Interviewer: The starting design is an 88-residue minibinder against the DUF6166 domain-containing protein from Zavarzinella formosa.

Target: MRHYVGDRNPDGCEVMVTDLTHEGGGYPLDPRNDLRNYSPDGFEFGYSGSGPSQLALAILADVLEDDNLAVKLHIDFKNKVISRLEGNTFSLFKEDVQPAIAQLGASQRR

Starting design: MSEEEAKEQARRTLEEYRRQFRRLEARLERLGADDTSELEEAEAEYERLAEKIERNAPNRKVLRGAKTLIFLLRVLIRMARDRQAAQQ

Predicted structure:
């Protein structure tokens, strides 16, 4: 089960992509500064800003495997999901992210 | 030890770490707001598991896989702590 897990600690915000059905278990989420370089210093969440924008883009790029669509939707994803995360941790399953993305896509068609 | 035997032993070691992860995960999921001493015990067990893995992982591939488990446990512990704090 593909899973996006974040942990804010003194050294910064660590975000992993995990799937324990695979032997490696997981890897650090690629920030995709190559698509947009909002935050060269890493990810944040729980508020609106460059770090949260970078996280939203990175998650969508991984989930969608379609960079153009990720770029199109990530600000709305940040505003509706990433900025509303509370506390110092988050846990987002791909299965829960995909319906949220579908709602964003429907809204954009308007 | 042959290359095949070493790979199989490493696989079994990672499976053992995953079993220990699932046991601790289940403990953390059972915690209620008043189970603060049980959370302290789970955190101590997490620390022992992390140390064991760092000292004894048989190769870098197993260490990487086990570090994913350690990361997930750290997050689960913090979430459990946050749940207890929110219910107070």
């Amino acid at each position: 089960m593909r899973h996006y897990v974040g942990d804010r600690n003194p050294d910064g915000c660590e975000v992993m992509v995990t799937d324990l059905t695979h032997e490696g278990g997981g890897y650090p989420l690629d920030p995709r500064n190559d698509l947009r370089n909002y935050s060269p210093d890493g990810f944040e969440f729980g508020y609106s800003g460059s770090g949260p924008s970078q996280l939203a883009l990175a998650i969508l790029a991984d989930v969608l495997e379609d960079d153009n669509l990720a770029v199109k939707l990530h600000i709305d994803f940040k505003n509706k999901v990433i900025s509303r995360l509370e506390g110092n941790t988050f846990s987002l399953f791909k299965e829960d992210v995909q319906p949220a993305i579908a709602q964003l896509g429907a809204s954009q068609r308007r | 030890m042959s290359e095949e035997e070493a790979k199989e032993q490493a696989r079994r070691t990672l499976e053992e770490y995953r079993r220990q992860f699932r046991r601790l995960e289940a403990r953390l999921e059972r915690l209620g707001a008043d189970d603060t001493s049980e959370l302290e015990e789970a955190e101590a067990e997490y620390e022992r598991l992390a140390e064991k893995i760092e000292r004894n992982a048989p190769n870098r591939k197993v260490l990487r896989g086990a570090k994913t488990l350690i990361f997930l446990l750290r997050v689960l512990i913090r979430m459990a702590r946050d749940r207890q704090a929110a219910q107070q």

How does the binder sit?

Designer: Its third helix lies across the target's strands. Binder Thr68, Phe71, Leu72, Val75 and Met79 cover a patch that includes target Val5, Met16, Thr18 and Thr89, while binder Arg74 and Arg78 form salt bridges with target Asp7. From the first helix, Phe21 rests on target Leu20, and Arg18 reaches further along that loop. However plausible they seem, all structures and outcomes here are computed, not measured.

Interviewer: Does R18N weaken or strengthen the binder's grip?

Designer: It greatly weakens the predicted grip. Binder Arg18 hydrogen-bonds to the backbone of target His22 and Glu23. The shorter asparagine may not reach that far, but the variant has no reliable pose to confirm this. The starting design remains the parent sequence, on which the next variant is built.

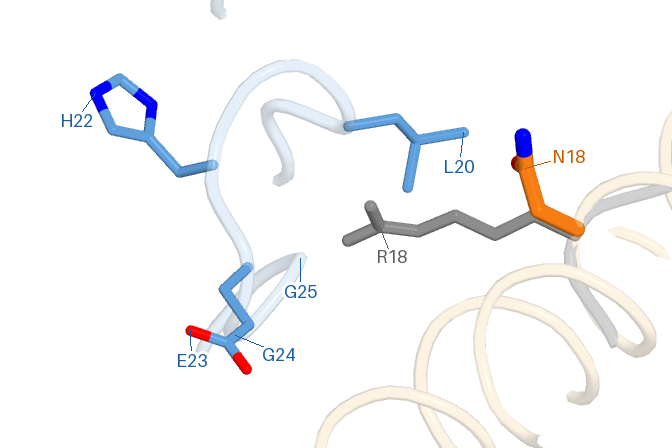
R18N laid onto the earlier pose, with the old side chain gray, the new one orange, and target residues including Leu20, His22 and Glu23 blue. Here and below, any dashes link polar atoms that lie close in one sampled model; only those that persist from model to model count as bonds in the text.

Interviewer: Is binding worse or better with R18N+T68A+D82A?

Designer: Worse, in the prediction. Besides replacing Arg18, this trims binder Thr68, which touches target Met16, Thr18 and Gly25, and binder Asp82, which has no lasting target contact. The variant's placement is uncertain, so the loss cannot be traced to particular contacts.

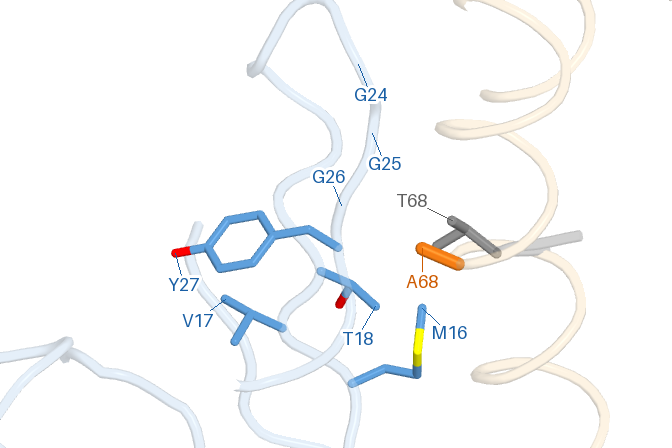
T68A beside target Met16, Thr18, Gly25, Gly26 and Tyr27.

Interviewer: Does R18N+T68A+L72V bind more poorly than the parent sequence, or not?

Designer: No, it is predicted to bind more strongly, and becomes the parent sequence. Binder Ala68 keeps target Met16 and now meets Gly26 and Tyr27. Binder Val72 keeps target Val5 and Thr18 but leaves Leu20, and binder Asn18 only grazes target Gly25. On the first helix, Leu14, Phe21 and Arg22 gain target Gly24, Thr18 and Leu20 respectively, though losses include the salt bridge from binder Arg74 to target Glu14. Smaller side chains may let the helices settle differently, but the credit belongs to the combination.

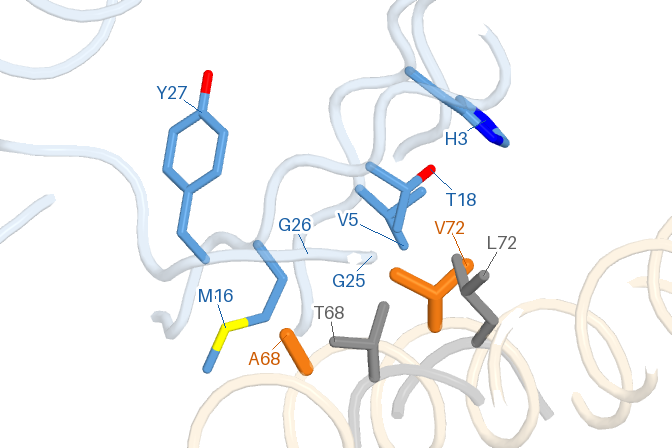
T68A and L72V with target Val5, Met16, Thr18, Gly26 and Tyr27.

Interviewer: What's the effect of E29D+L69V+F71Y, in brief?

Designer: Strongly negative, as modelled. In the parent sequence, Glu29 brushes target His3 and Phe93, Leu69 meets target Thr18 and Gly25, and Phe71 covers target Val5, Asp7, Glu14 and Met16. An added hydroxyl might fit that last site poorly, but with three substitutions and no dependable pose, this is a guess.

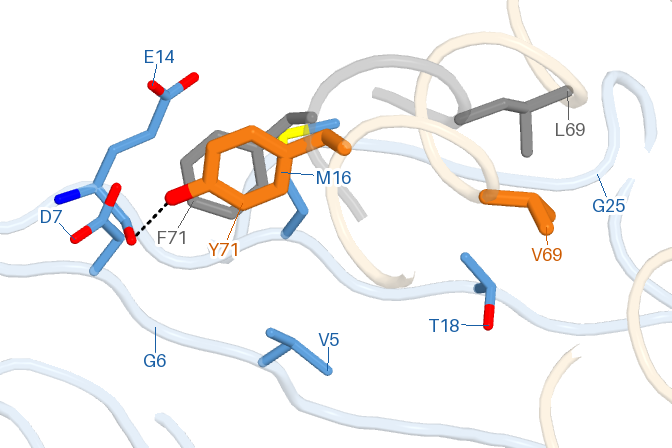
F71Y and L69V near target Val5, Asp7, Glu14, Met16 and Thr18.

Interviewer: Does the reversal N18R loosen or tighten the grip?

Designer: It loosens the predicted grip. Where binder Asn18 skims target Gly25, arginine lies against target Leu20 and hydrogen-bonds to the backbone of Leu20 and His22. However, binder Phe21 loses target Thr18. Since arginine is favored in the starting design, its value seems to depend on its neighbors, and here its hydrogen bonds may come at the expense of packing.

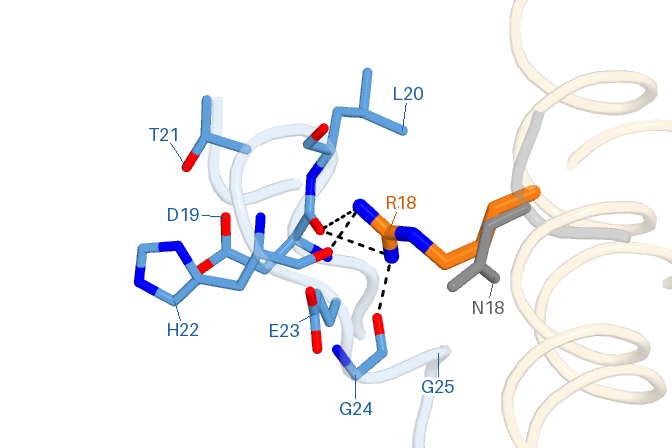
N18R beside the target stretch from Asp19 to Gly25.

Interviewer: Is binding worse or better with F21L+E29D+A68K?

Designer: Far worse, by prediction, with no trustworthy pose. Binder Ala68 sits against target Met16, Gly26 and Tyr27, where a long, charged lysine may lack room. But the variant also removes the binder's Phe21 ring from target Thr18 and Leu20 and shortens binder Glu29, so the cause stays open.

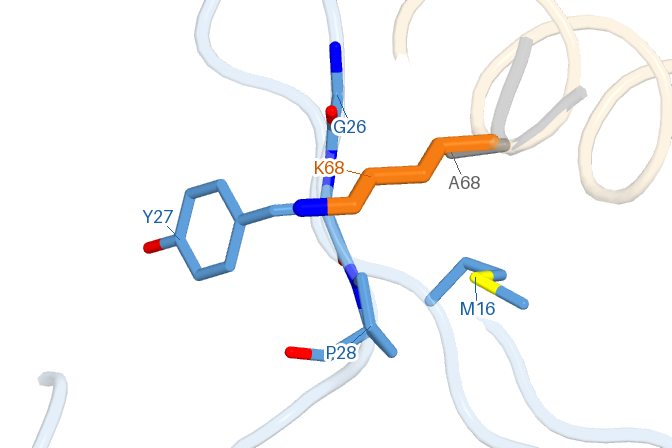
A68K laid onto the earlier pose, with target Met16, Gly26, Tyr27 and Pro28.

Interviewer: Would V72I bind more poorly than the parent sequence, or not?

Designer: Yes, it is expected to bind much more poorly. Isoleucine touches target Val5 and Thr18 just as valine does, yet binder Phe21 loses target Thr18, and binder Glu25 loses a hydrogen bond to target His3. One extra carbon may be enough to shift the first helix.

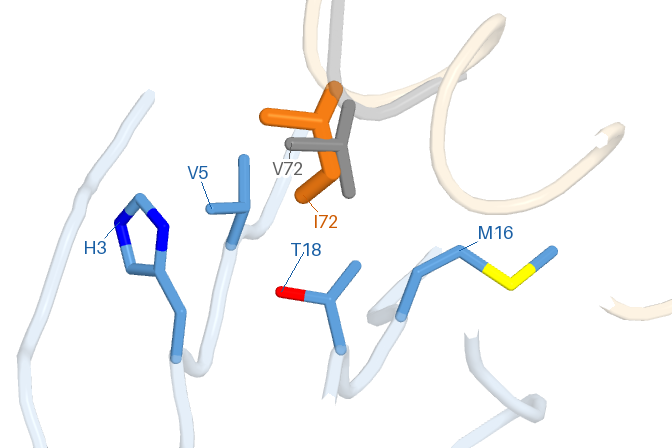
V72I among target His3, Val5, Met16 and Thr18.

Interviewer: Briefly, what does E15F+F21M+E29R do to binding?

Designer: The computed effect is sharply negative. Binder Arg29 improves on glutamate's faint contacts, hydrogen-bonding to target His3 and Ser91 and leaning on Phe93. But binder Met21 loses phenylalanine's hold on target Thr18 and Leu20, and position 15 engages nothing steadily either way. The missing ring may outweigh the gains, though this variant doesn't isolate it.

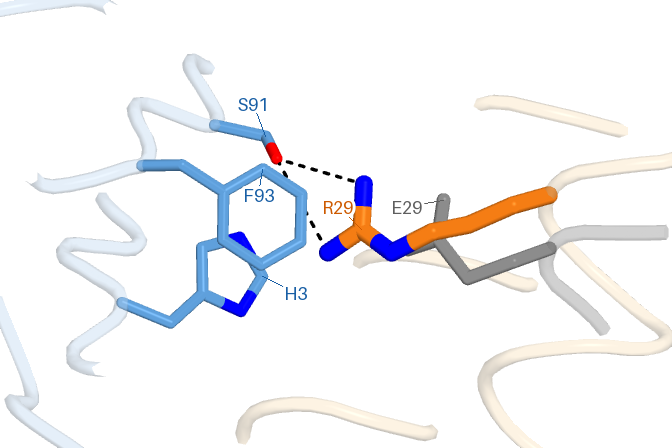
E29R with target His3, Ser91 and Phe93.

Interviewer: Does V75E weaken or strengthen the hold on the target?

Designer: It weakens the modelled hold severely. Binder Val75 nestles against target Val5, Asp7 and Thr89. No clear pose emerges for glutamate, but it would presumably bury a negative charge beside that aspartate.

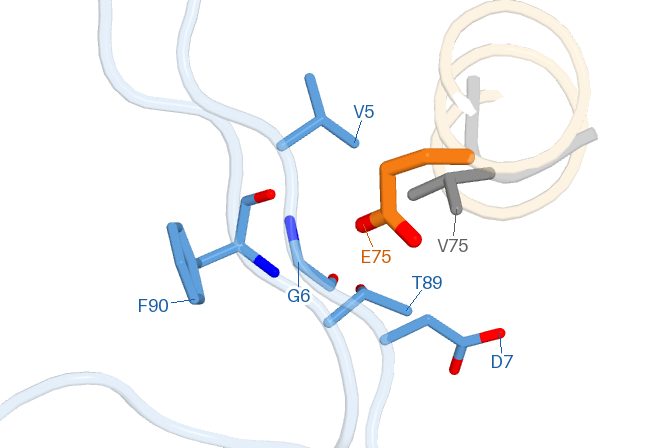
V75E laid onto the earlier pose, near target Val5, Asp7 and Thr89.

Interviewer: With E45F+F71H+V72Y, is binding worse or better?

Designer: Predicted binding is worse. Binder His71 keeps much of phenylalanine's packing and hydrogen-bonds to target Asp7 and the Glu14 backbone. Binder Tyr72 trades target Thr18 for His3 and Leu20, while position 45 stays out of the interface. Binder Arg74 and Arg78 regain polar contacts, but Phe21, Arg22 and Glu25 each lose a target partner. As with V72I, bulk at 72 may disturb the first helix, although size alone can't explain why this loss is milder.

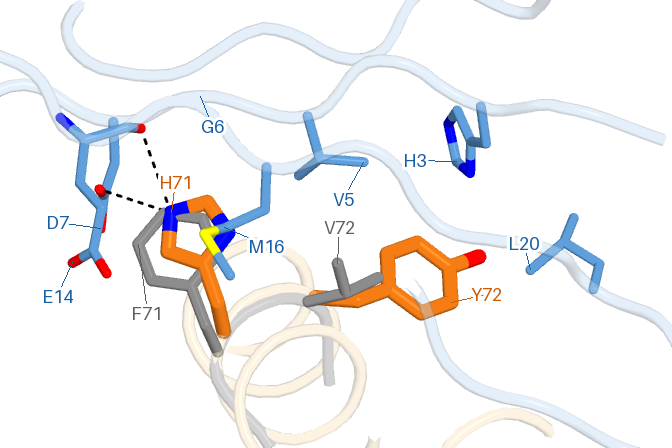
F71H and V72Y with target His3, Val5, Asp7, Glu14 and Leu20.

Interviewer: Is G65T+L69N a poorer binder than the parent sequence, or not?

Designer: Yes, far poorer in the prediction. Binder Thr65 presses on target Gly25, where glycine only brushes Gly26, and binder Asn69 reduces leucine's packing to glancing contact with target Thr18 and Leu20. Binder Leu14, Phe21 and Glu25 all lose contacts. Threonine might wedge the partners apart, but either substitution could be responsible.

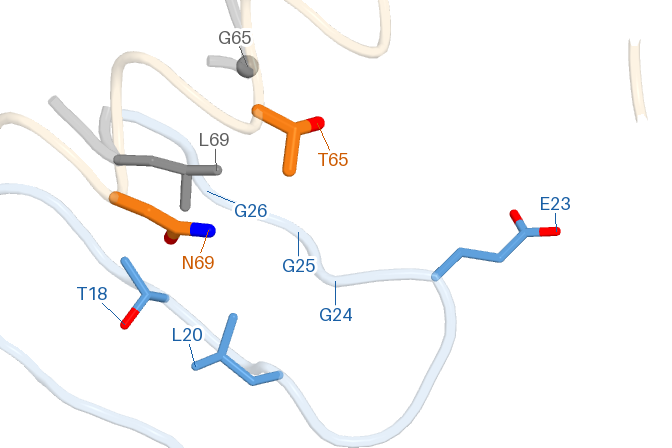
L69N and G65T near target Thr18, Leu20, Gly25 and Gly26.

Interviewer: What's the effect of R78K?

Designer: Positive, as predicted, and it joins the parent sequence. Binder Lys78 preserves arginine's salt bridge with target Asp7 and also lies against target Thr89. The slimmer side chain seems to supply the same charge with a better fit.

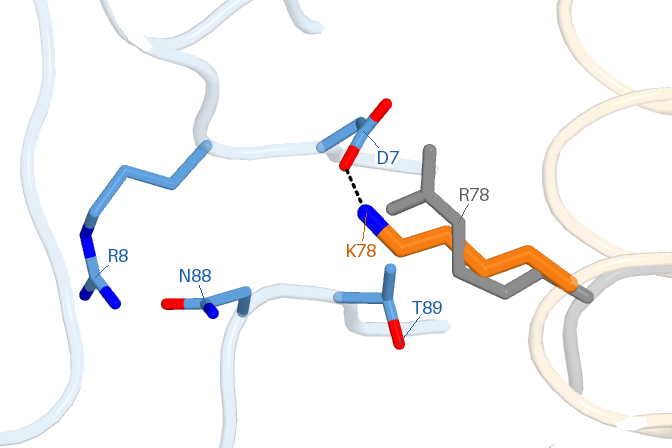
R78K with target Asp7, Arg8, Asn88 and Thr89.

Interviewer: Does N18F weaken or strengthen the grip?

Designer: Neither; the predicted grip is essentially unchanged. Binder Asn18 now rests on target Leu20, and phenylalanine adds target Gly24 and Gly25. Covering more of this loop apparently earns little, so asparagine stays.

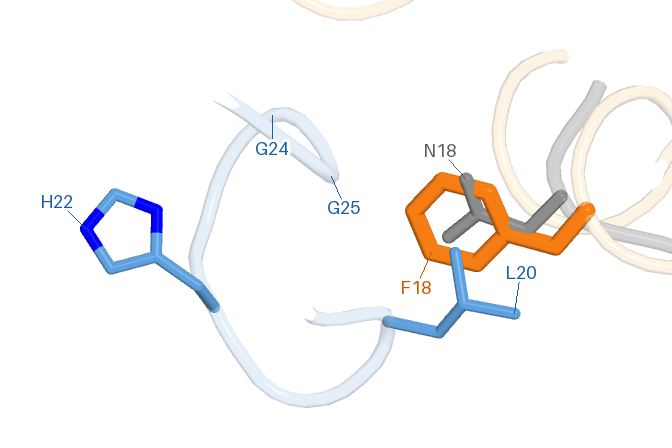
N18F beside target Leu20, His22, Gly24 and Gly25.

Interviewer: Is binding worse or better with F21I?

Designer: Much worse, as computed. Binder Phe21 lies on target Leu20, whereas isoleucine finds no stable contact. Both are hydrophobic, so the ring's reach and shape probably matter.

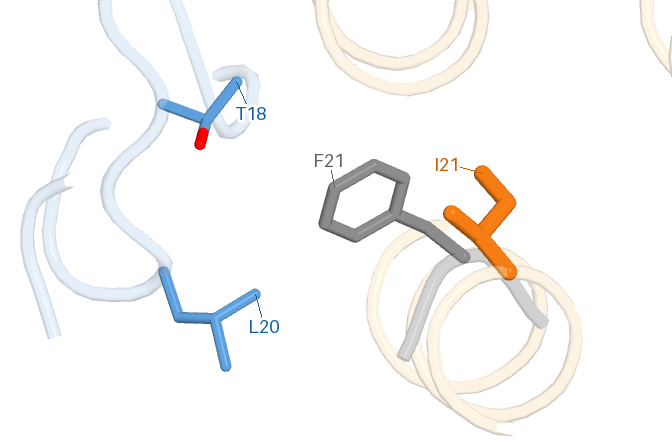
F21I with target Thr18 and Leu20.

Interviewer: Does M79S bind less well than the parent sequence, or not?

Designer: Yes, it is predicted to bind far less well. Binder Met79 spans target Thr89 and Ser91, and serine holds neither. It is probably too short and polar to cover that strand.

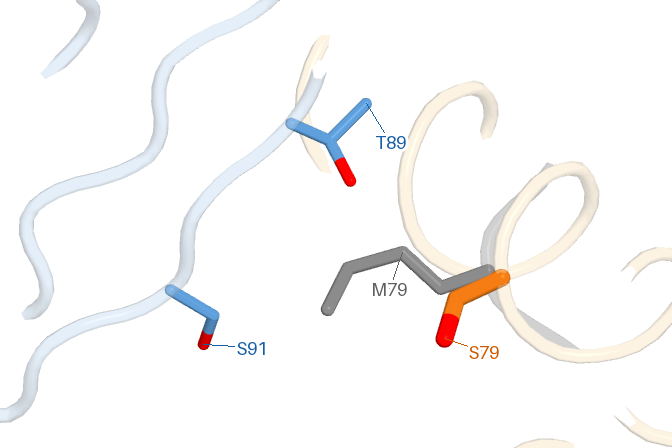
M79S with target Thr89 and Ser91.

Interviewer: How does L69Q affect binding?

Designer: Positively, in the model, so it is carried forward. Binder Leu69 sits against target Thr18, while glutamine only skims Thr18, Leu20 and Gly25, so local contacts don't explain the gain. Elsewhere, binder Arg64 picks up target Pro28 and binder Met79 picks up target Phe90, which may reflect a small shift of the helix.

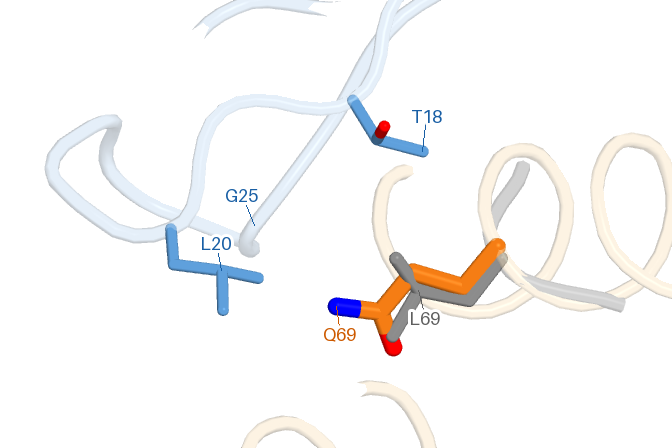
L69Q near target Thr18, Leu20 and Gly25.

Interviewer: Does F21Y+E29M weaken or strengthen the grip?

Designer: It strengthens the predicted grip, and both substitutions are kept. Binder Tyr21 retains the ring's packing on target Thr18 and Leu20 and adds a hydrogen bond to Thr18. Binder Met29 settles on target Phe93, which glutamate hardly reaches. Binder Glu25 and Leu76 gain target Phe93 and His3 respectively, while binder Phe71 loses target Gly6. Both substitutions make chemical sense, but their contributions can't be separated.

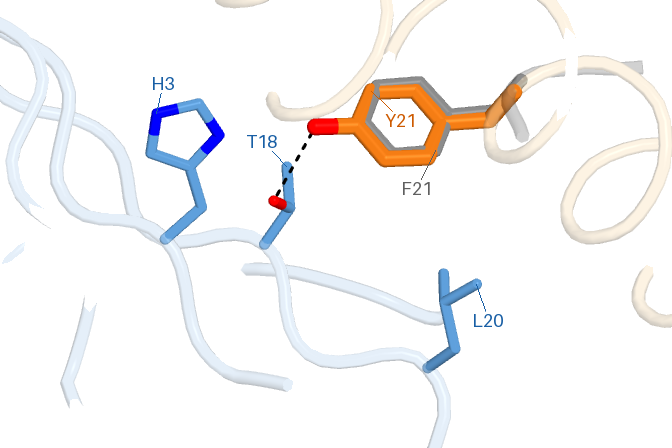
F21Y with target His3, Thr18 and Leu20.

Interviewer: Which design comes out best overall?

Designer: That last one, carrying R18N+F21Y+E29M+T68A+L69Q+L72V+R78K. It is predicted to bind far better than the start, and its interface is modelled with confidence.

Final design: MSEEEAKEQARRTLEEYNRQYRRLEARLMRLGADDTSELEEAEAEYERLAEKIERNAPNRKVLRGAKAQIFVLRVLIKMARDRQAAQQ

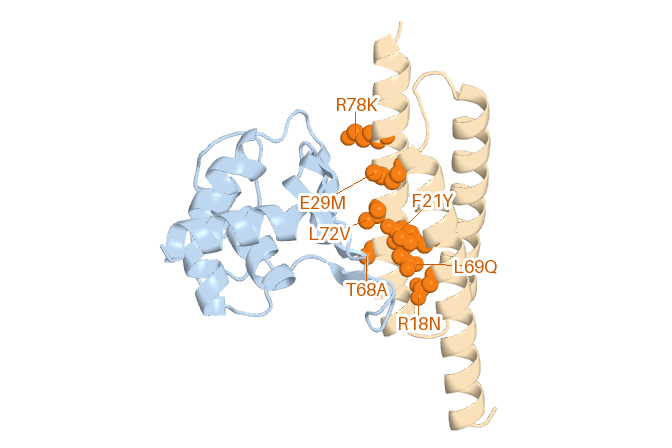
The final complex, with the target pale blue, the binder pale orange, and side chains that differ from the start as orange spheres.

Interviewer: So what does this target want from a binder?

Designer: The predictions favor a helix with a closely fitted, mostly hydrophobic face across the strands. Binder Phe71 and Val75 cover the region around target Val5 and Asp7, a long Met79 reaches target Thr89 and Ser91, and Lys78 pairs with target Asp7. Small side chains at binder 68 and 72 do well together with Asn18, and glutamine is preferred to leucine at 69.

They also favor keeping the first helix engaged, with an aromatic ring at binder 21 over target Thr18 and Leu20, and Glu25 bonded to target His3. The best combination pairs Tyr21 with a Met29 that rests on target Phe93.

They disfavor a negative charge at binder 75, a short polar residue at 79, losing the ring at 21 and enlarging Val72. Above all, they warn against judging a substitution by its own contacts: several variants gain hydrogen bonds, lose first-helix packing and end up with weaker predicted binding.